# Recognizing an arginine-rich surface on the ribonuclease P protein

An arginine projects from a helix of the target, pairing with binder glutamates while a binder valine rests against it. Around it lie more arginines, an asparagine, a patch of small nonpolar side chains and a phenylalanine. The target is the protein component of ribonuclease P from Pseudomonadota, and the binder is a helical minibinder of 92 residues. All structures and binding changes described here are computational predictions, not experimental observations.

Target sequence: MTADSSVESHASAKLSLERLKSRADFLRAQKGRRQSMPGLTLETCPSPEHIAGRPLLRVGFTASRKVGNAVKRNRAKRRLRAAAAAILPLSGRAAHDYVLVARTATLSRPFADLSLDLRTALAAAHAALDRGVVAKHPGPKHAGPKQEGGTT

Starting binder sequence: MTQEELFPIEEKVEKKAMERVKKEFKGMNLEEIKKRAKKYLREVKKQAEEVVEEFGDKLSEKQKRYLMGVYAETVSNVIKELIKKEKKKEKQ

Predicted starting complex, target first:
């Protein structure tokens, strides 16, 4: 076993989460895989090489002005951060970047449903990656966070 | 207390922060807001402690620190919106 070098990694191992910081990172994820759910949209891409060798994943959060004012956007991001903290350490993959994009419904959707949205989106993203369709999709045009200049 | 149960308390903390900031900066122009904000933000931790203690008998220390962060983030965001609003007025 590879090593089970990672003692029972599937059963108990948690990955470290780091935050995406740069606009380039967010733009790269926008051009990767995208899964839209009622309470969020998930964007996924492989991490850059300088990250890929480490046992971590990176996560970012965005909320456009359609979600509301700064207070509402921050609230939406807090709710997404809570879902990500609960789910990504066990269900995410090392060497991958994930961006959770808020929607208006993120503000009020029951947290259990928001959490299910994330789990569902992750499963779909990972299934697509396992089939080798990474980067075959053009970047999404729906999310429109300002960082992308992506308006559509 | 679960994260889901904490969200309604977060909203109350947000509302308190918004009301306090709006009252503090009422009627100020851009220059006044910028000057007051620097000093106001230095004291935000104490204000956050006061507000969060109103909910304190059912919160763990970790949950209190989390809610103090919510308060501080809200204060910062409201001040930023006020500055943005006043900048638009001065350009018109």
């Amino acid at each position: 076993m590879t090593a089970d070098s990672s003692v029972e990694s599937h059963a108990s191992a948690k990955l470290s989460l780091e935050r995406l910081k740069s606009r380039a990172d967010f733009l790269r994820a926008q051009k990767g895989r995208r899964q839209s759910m009622p309470g969020l949209t998930l964007e996924t891409c492989p991490s850059p090489e300088h990250i890929a060798g480490r046992p971590l994943l990176r996560v970012g959060f965005t909320a456009s002005r359609k979600v509301g004012n700064a207070v509402k956007r921050n609230r939406a991001k807090r709710r997404l951060r809570a879902a990500a903290a609960a789910i990504l350490p066990l269900s995410g993959r090392a060497a991958h970047d994930y961006v959770l994009v808020a929607r208006t419904a993120t503000l009020s959707r029951p947290f259990a449903d928001l959490s299910l949205d994330l789990r569902t989106a992750l499963a779909a993203a990972h299934a697509a990656l396992d089939r080798g369709v990474v980067a075959k999709h053009p970047g999404p045009k729906h999310a429109g966070p300002k960082q992308e200049g992506g308006t559509t | 207390m679960t994260q889901e149960e904490l969200f309604p308390i977060e909203e109350k903390v947000e509302k308190k922060a918004m009301e306090r900031v709006k009252k503090e900066f009422k009627g100020m122009n851009l220059e006044e807001i910028k000057k007051r904000a620097k000093k106001y933000l230095r004291e935000v931790k104490k204000q956050a402690e006061e507000v969060v203690e109103e909910f304190g008998d059912k919160l763990s220390e970790k949950q209190k620190r989390y809610l103090m962060g919510v308060y501080a983030e809200t204060v910062s965001n409201v001040i930023k919106e006020l500055i943005k609003k006043e900048k638009k007025k001065e350009k018109q």

Helix 1 of the binder runs past the target's Val71, Arg75, Arg78, Arg79, Ala82 and Phe111. Helix 3 faces the target's Ala70, Val71 and Asn74 and also reaches Arg78, the arginine described above. Each variant is made from the best design so far and compared with it.

## 1. E14W

The binder's Glu14, on helix 1, lies against the target's Arg75 and forms salt bridges with Arg75 and Arg78. For E14W, the model expects binding to fall sharply. The variant cannot be placed reliably on the target. Tryptophan removes the negative charge and adds a bulky ring, and either change could be responsible. The starting design stays.

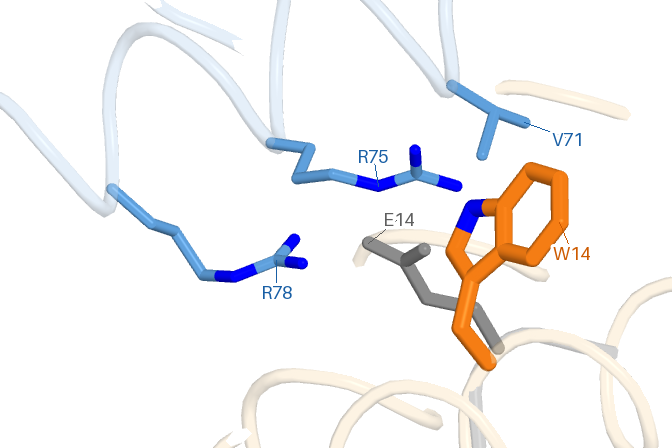
E14W laid onto the earlier design's pose, with the old side chain in gray, the new one in orange and the target's Val71, Arg75 and Arg78 in blue. Throughout, dashed lines are the polar contacts of just the one model drawn; the text follows the consensus of the predictions, so the two can differ.

## 2. V70Q

Val70, on binder helix 3, rests against the target's Arg78. Think of V70Q as a large downgrade to predicted binding. No dependable model of the complex emerges. A compact nonpolar side chain probably supports the arginine's hydrocarbon stem better than a longer, polar glutamine does, and valine is retained.

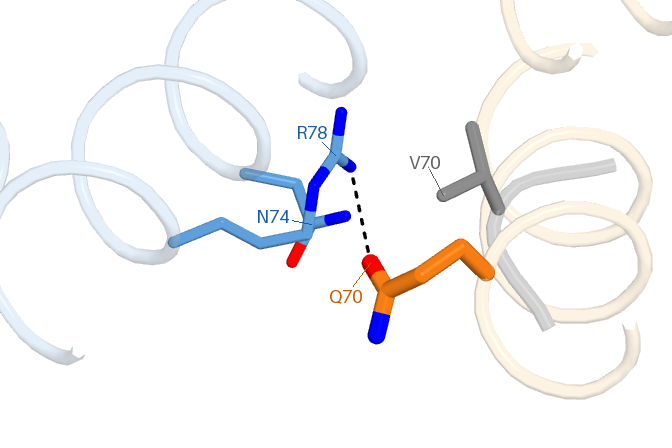
V70Q beside the target's Asn74 and Arg78.

## 3. E14I

Isoleucine now replaces the binder's Glu14, the salt-bridge partner of the target's Arg75 and Arg78. The model says E14I weakens the interface, and the mutation is not kept. Ile14 still leans on Arg75 but cannot pair with its charge. Elsewhere, the binder's Glu11 gains a salt bridge to Arg75 and its Glu73 gains one to Arg78, which may partly offset the loss.

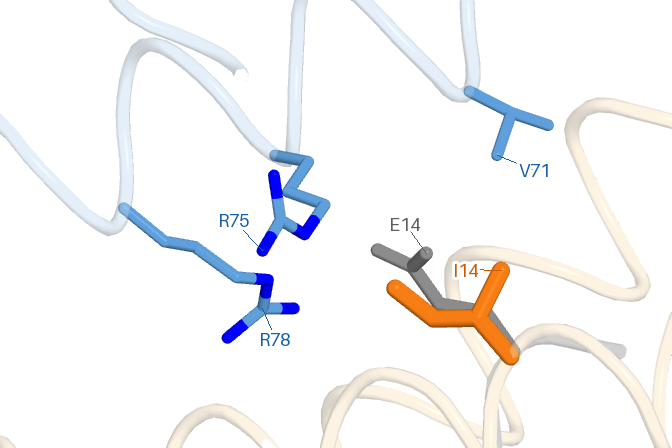
E14I with the target's Val71, Arg75 and Arg78.

## 4. E14F and E81Q

This variant puts phenylalanine in place of the binder's Glu14, beside the same arginines. It also puts glutamine in place of Glu81 on helix 3, which touches the target's Ala70 and pairs with its Arg73. For the two together, binding is expected to drop steeply, and neither is kept. The bound arrangement is too uncertain to describe. Losing Glu14 is a plausible cause given the earlier variants, but the effect of E81Q cannot be separated out.

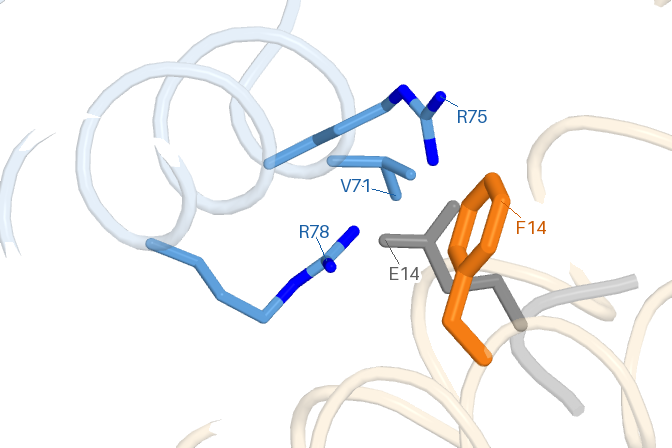
E14F near the target's Val71, Arg75 and Arg78.

## 5. E54K and E81M

Glu54, on binder helix 2, has no lasting contact with the target, whereas Glu81 meets the target's Ala70 and forms a salt bridge with its Arg73. Think of E54K with E81M as a predicted upgrade to binding. Both are carried forward.

Met81 gives up the salt bridge and settles against the target's Ala70 and the adjoining loop residue Asn69, while the binder's Glu73 gains a salt bridge to the target's Arg78. Flexible, nonpolar methionine may suit this uncharged spot. Lys54 still makes no steady contact, so E81M is the likelier contributor, although no variant isolates it.

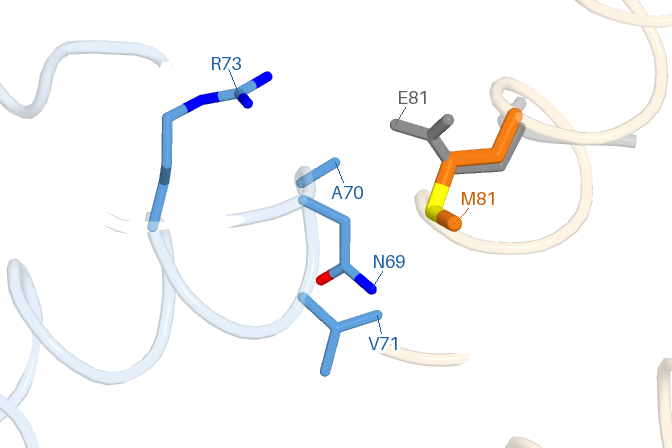
E81M with the target's Asn69, Ala70, Val71 and Arg73.

## 6. E11L and E14D

On binder helix 1, Glu11 only grazes the target's Arg75, while Glu14 pairs with Arg75 and Arg78. The model says E11L with E14D greatly weakens the interface, so both glutamates stay. It offers no trustworthy placement of the variant. Aspartate keeps the charge but is one methylene shorter, which suggests that reach matters, though the loss of Glu11 could also contribute.

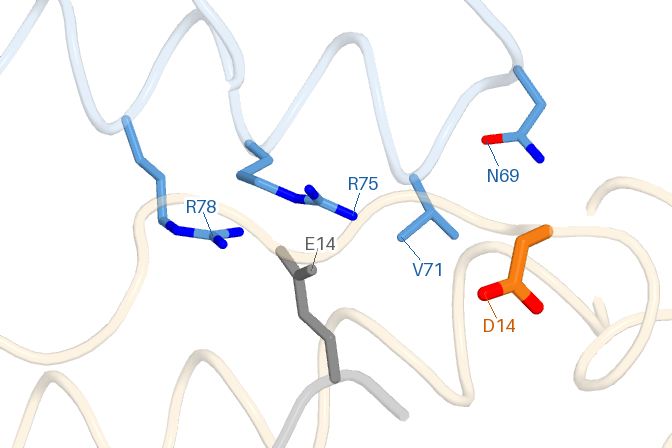
E14D laid onto the earlier design's pose, with the target's Asn69, Val71, Arg75 and Arg78.

## 7. Y66L and E73M

Both mutations lie on binder helix 3. Tyr66 brushes the target's Arg78, and Glu73 forms a salt bridge with that arginine while touching and hydrogen bonding to the target's Asn74. For this pair, the model expects a large fall in binding, and the variant is set aside. Its contacts cannot be read with confidence. Methionine would be a poor substitute in the polar interactions of Glu73, but removal of the tyrosine may matter too.

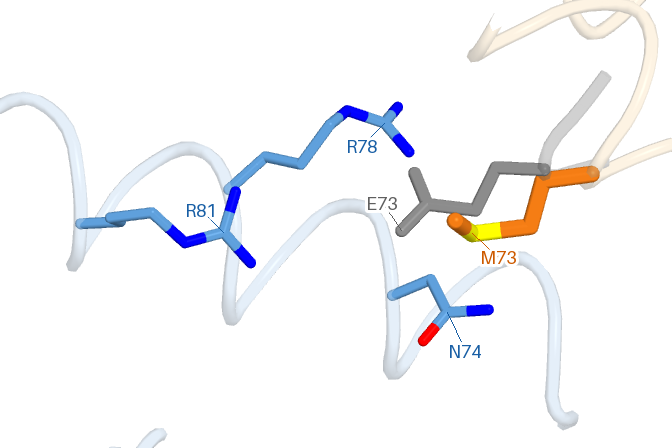
E73M with the target's Asn74, Arg78 and Arg81.

## 8. M18E

Met18, on binder helix 1, sits against the target's Val71. Think of M18E as roughly neutral for predicted binding. Glu18 hardly reaches Val71, so this nonpolar contact seems to contribute little, or else an added negative charge near a basic surface compensates for it. The best design so far keeps methionine.

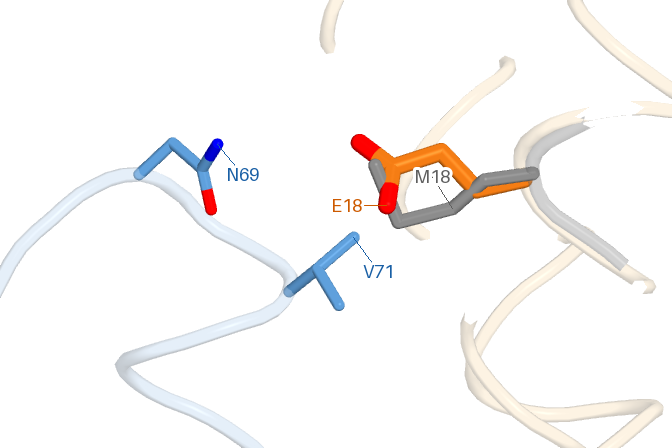
M18E near the target's Asn69 and Val71.

## 9. F7K

The ring of Phe7, on binder helix 1, lies against the target's Arg79 and Phe111. According to the model, F7K severely weakens the interface, and it is discarded. No well-defined complex is predicted. Lysine removes the aromatic surface and would bring a positive charge close to Arg79, both of which are probably unfavorable.

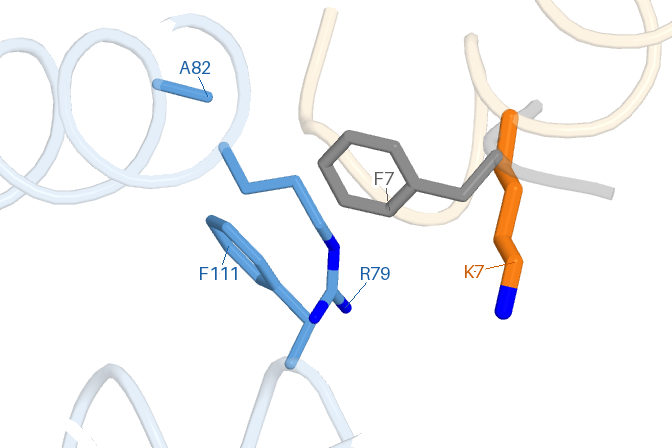
F7K with the target's Arg79, Ala82 and Phe111.

## 10. E10R

One turn along helix 1, the binder's Glu10 forms a salt bridge with the target's Arg78. For E10R, the model expects binding to fall a long way. The variant's position on the target is unresolved, but the charge reversal likely turns attraction into repulsion among the target's arginines. Glu10 remains.

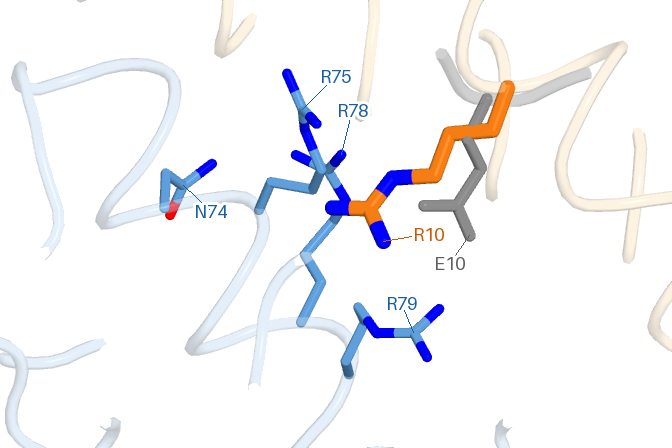
E10R laid onto the earlier design's pose, with the target's Asn74, Arg75, Arg78 and Arg79.

## 11. E73S

Here the binder's Glu73 changes alone. It touches and hydrogen bonds to the target's Asn74 and pairs with Arg78. Think of E73S as an upgrade to computed binding, and it joins the best design so far.

Ser73 keeps the hydrogen bond to Asn74 while losing the packing and the salt bridge. The contacts alone do not explain the gain. Possibly Arg78 is already well served by the binder's Glu10 and Glu14, and a short side chain makes the hydrogen bond with less crowding.

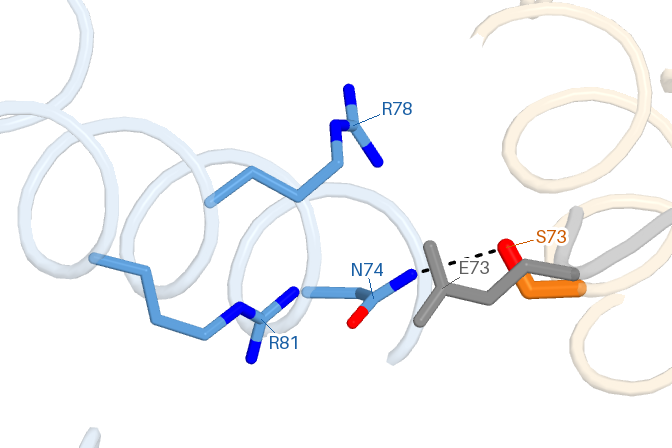
E73S beside the target's Asn74, Arg78 and Arg81.

## 12. N77T

Asn77, on binder helix 3, rests on the target's Ala70. The model says N77T strengthens the interface, and the mutation is carried forward.

Thr77 contacts the target's Ala70 and Val71 and hydrogen bonds to its Asn74, while the binder's Ser73 loses its own bond to that asparagine. Threonine carries a methyl and a hydroxyl on the same carbon, which plausibly suits a place where a nonpolar patch adjoins an amide. Because the hydrogen bond has only changed hands, the benefit may come from the added packing.

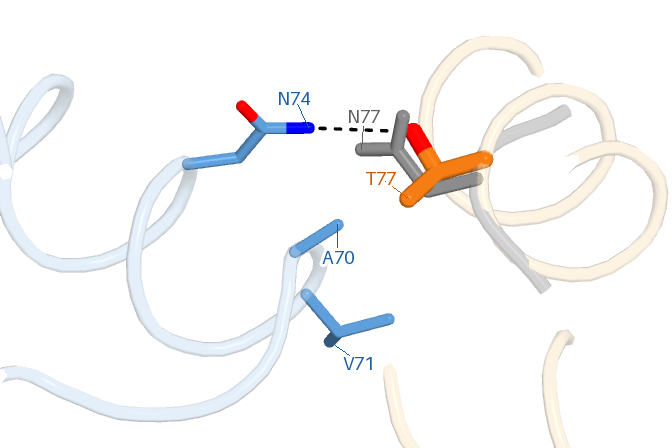
N77T with the target's Ala70, Val71 and Asn74.

## 13. F7M

Methionine replaces the binder's Phe7, which contacts the target's Arg79 and Phe111. For F7M, predicted binding falls sharply, and phenylalanine stays. Met7 still reaches Phe111 but no longer lies against Arg79. Taken with F7K, this suggests that a flexible chain, charged or not, cannot stand in for a flat ring broad enough to meet both residues.

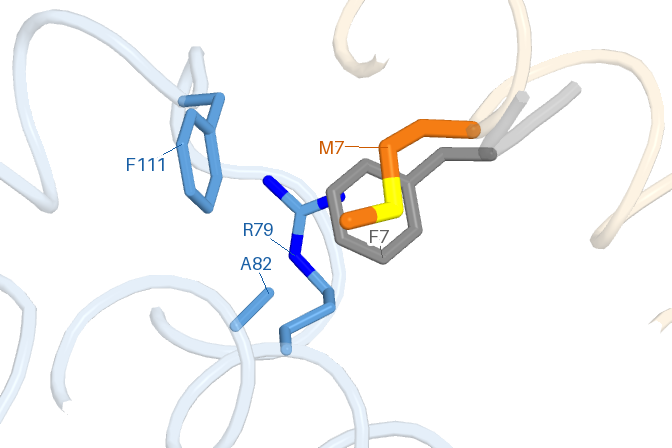
F7M near the target's Arg79, Ala82 and Phe111.

## 14. R42E

Arg42, on binder helix 2, makes no persistent contact with the target. Think of R42E as neutral in the model. Glu42 does not engage the target either, so a negative charge here seems to offer little, even against so basic a site. The mutation is not adopted.

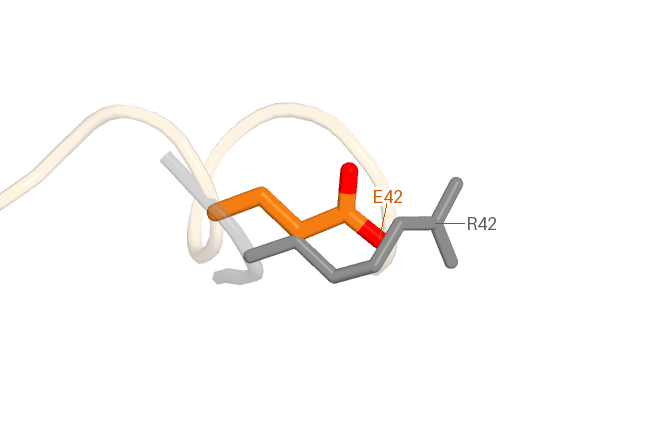
R42E, with no target residue close enough to be drawn.

## 15. V44A

Val44 also lies on binder helix 2, without a steady partner on the target. The model says V44A leaves the interface essentially intact. Ala44 likewise stays clear of the target, and the binder apparently tolerates the smaller side chain. Valine is retained.

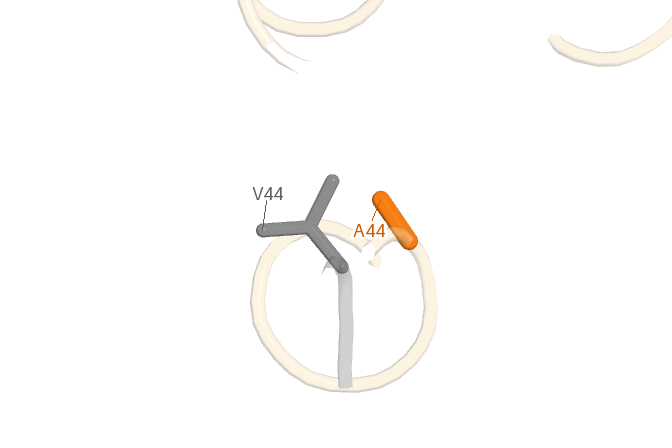
V44A, with no target residue near enough to appear.

## What the target asks of a binder

The best design overall is variant 12, which carries E54K, E73S, N77T and E81M. It is predicted to bind far better than the starting design, and its interface is modelled with confidence.

Final binder sequence: MTQEELFPIEEKVEKKAMERVKKEFKGMNLEEIKKRAKKYLREVKKQAEEVVEKFGDKLSEKQKRYLMGVYASTVSTVIKMLIKKEKKKEKQ

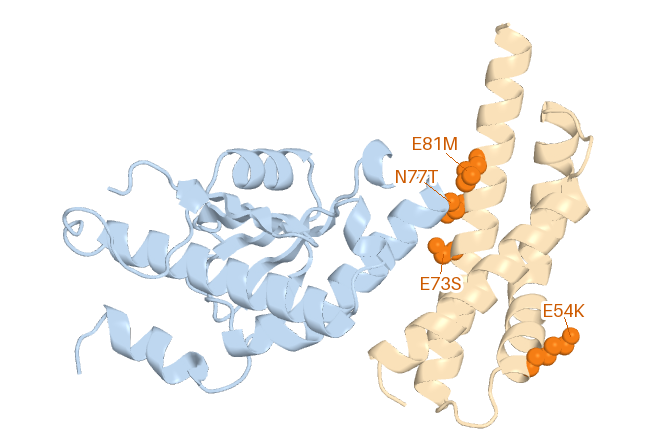
The whole final complex, with the target in pale blue, the binder in pale orange and the side chains that differ from the start as orange spheres.

On binder helix 1, the predictions favor an aromatic ring at position 7, against the target's Arg79 and Phe111. They also favor glutamates at positions 10 and 14, the first pairing with the target's Arg78 and the second with both Arg75 and Arg78. Every variant that replaces Glu14 is predicted to bind less well, although only the tryptophan and isoleucine mutations are tested alone.

On helix 3, they favor uncharged side chains: compact valine at 70 against the target's Arg78, small polar serine at 73, and threonine at 77 to meet the target's Ala70, Val71 and Asn74. Methionine at 81, against the target's Asn69 and Ala70, is favored in combination with E54K. The salt bridges from binder positions 73 and 81 thus appear dispensable, unlike those from 10 and 14. The binder's Lys84 remains near the like charge of the target's Arg65, a pairing that no variant tests.

The predictions argue against trading the ring at binder position 7 for a flexible chain, reversing the charge at 10, putting a hydrophobic residue at 14 or placing a longer polar one at 70. The mutations tried at 18, 42 and 44 make little difference. On this arginine-rich surface, the model favors negative charge placed where helix 1 meets Arg75 and Arg78, with close-fitting aromatic and uncharged side chains around it.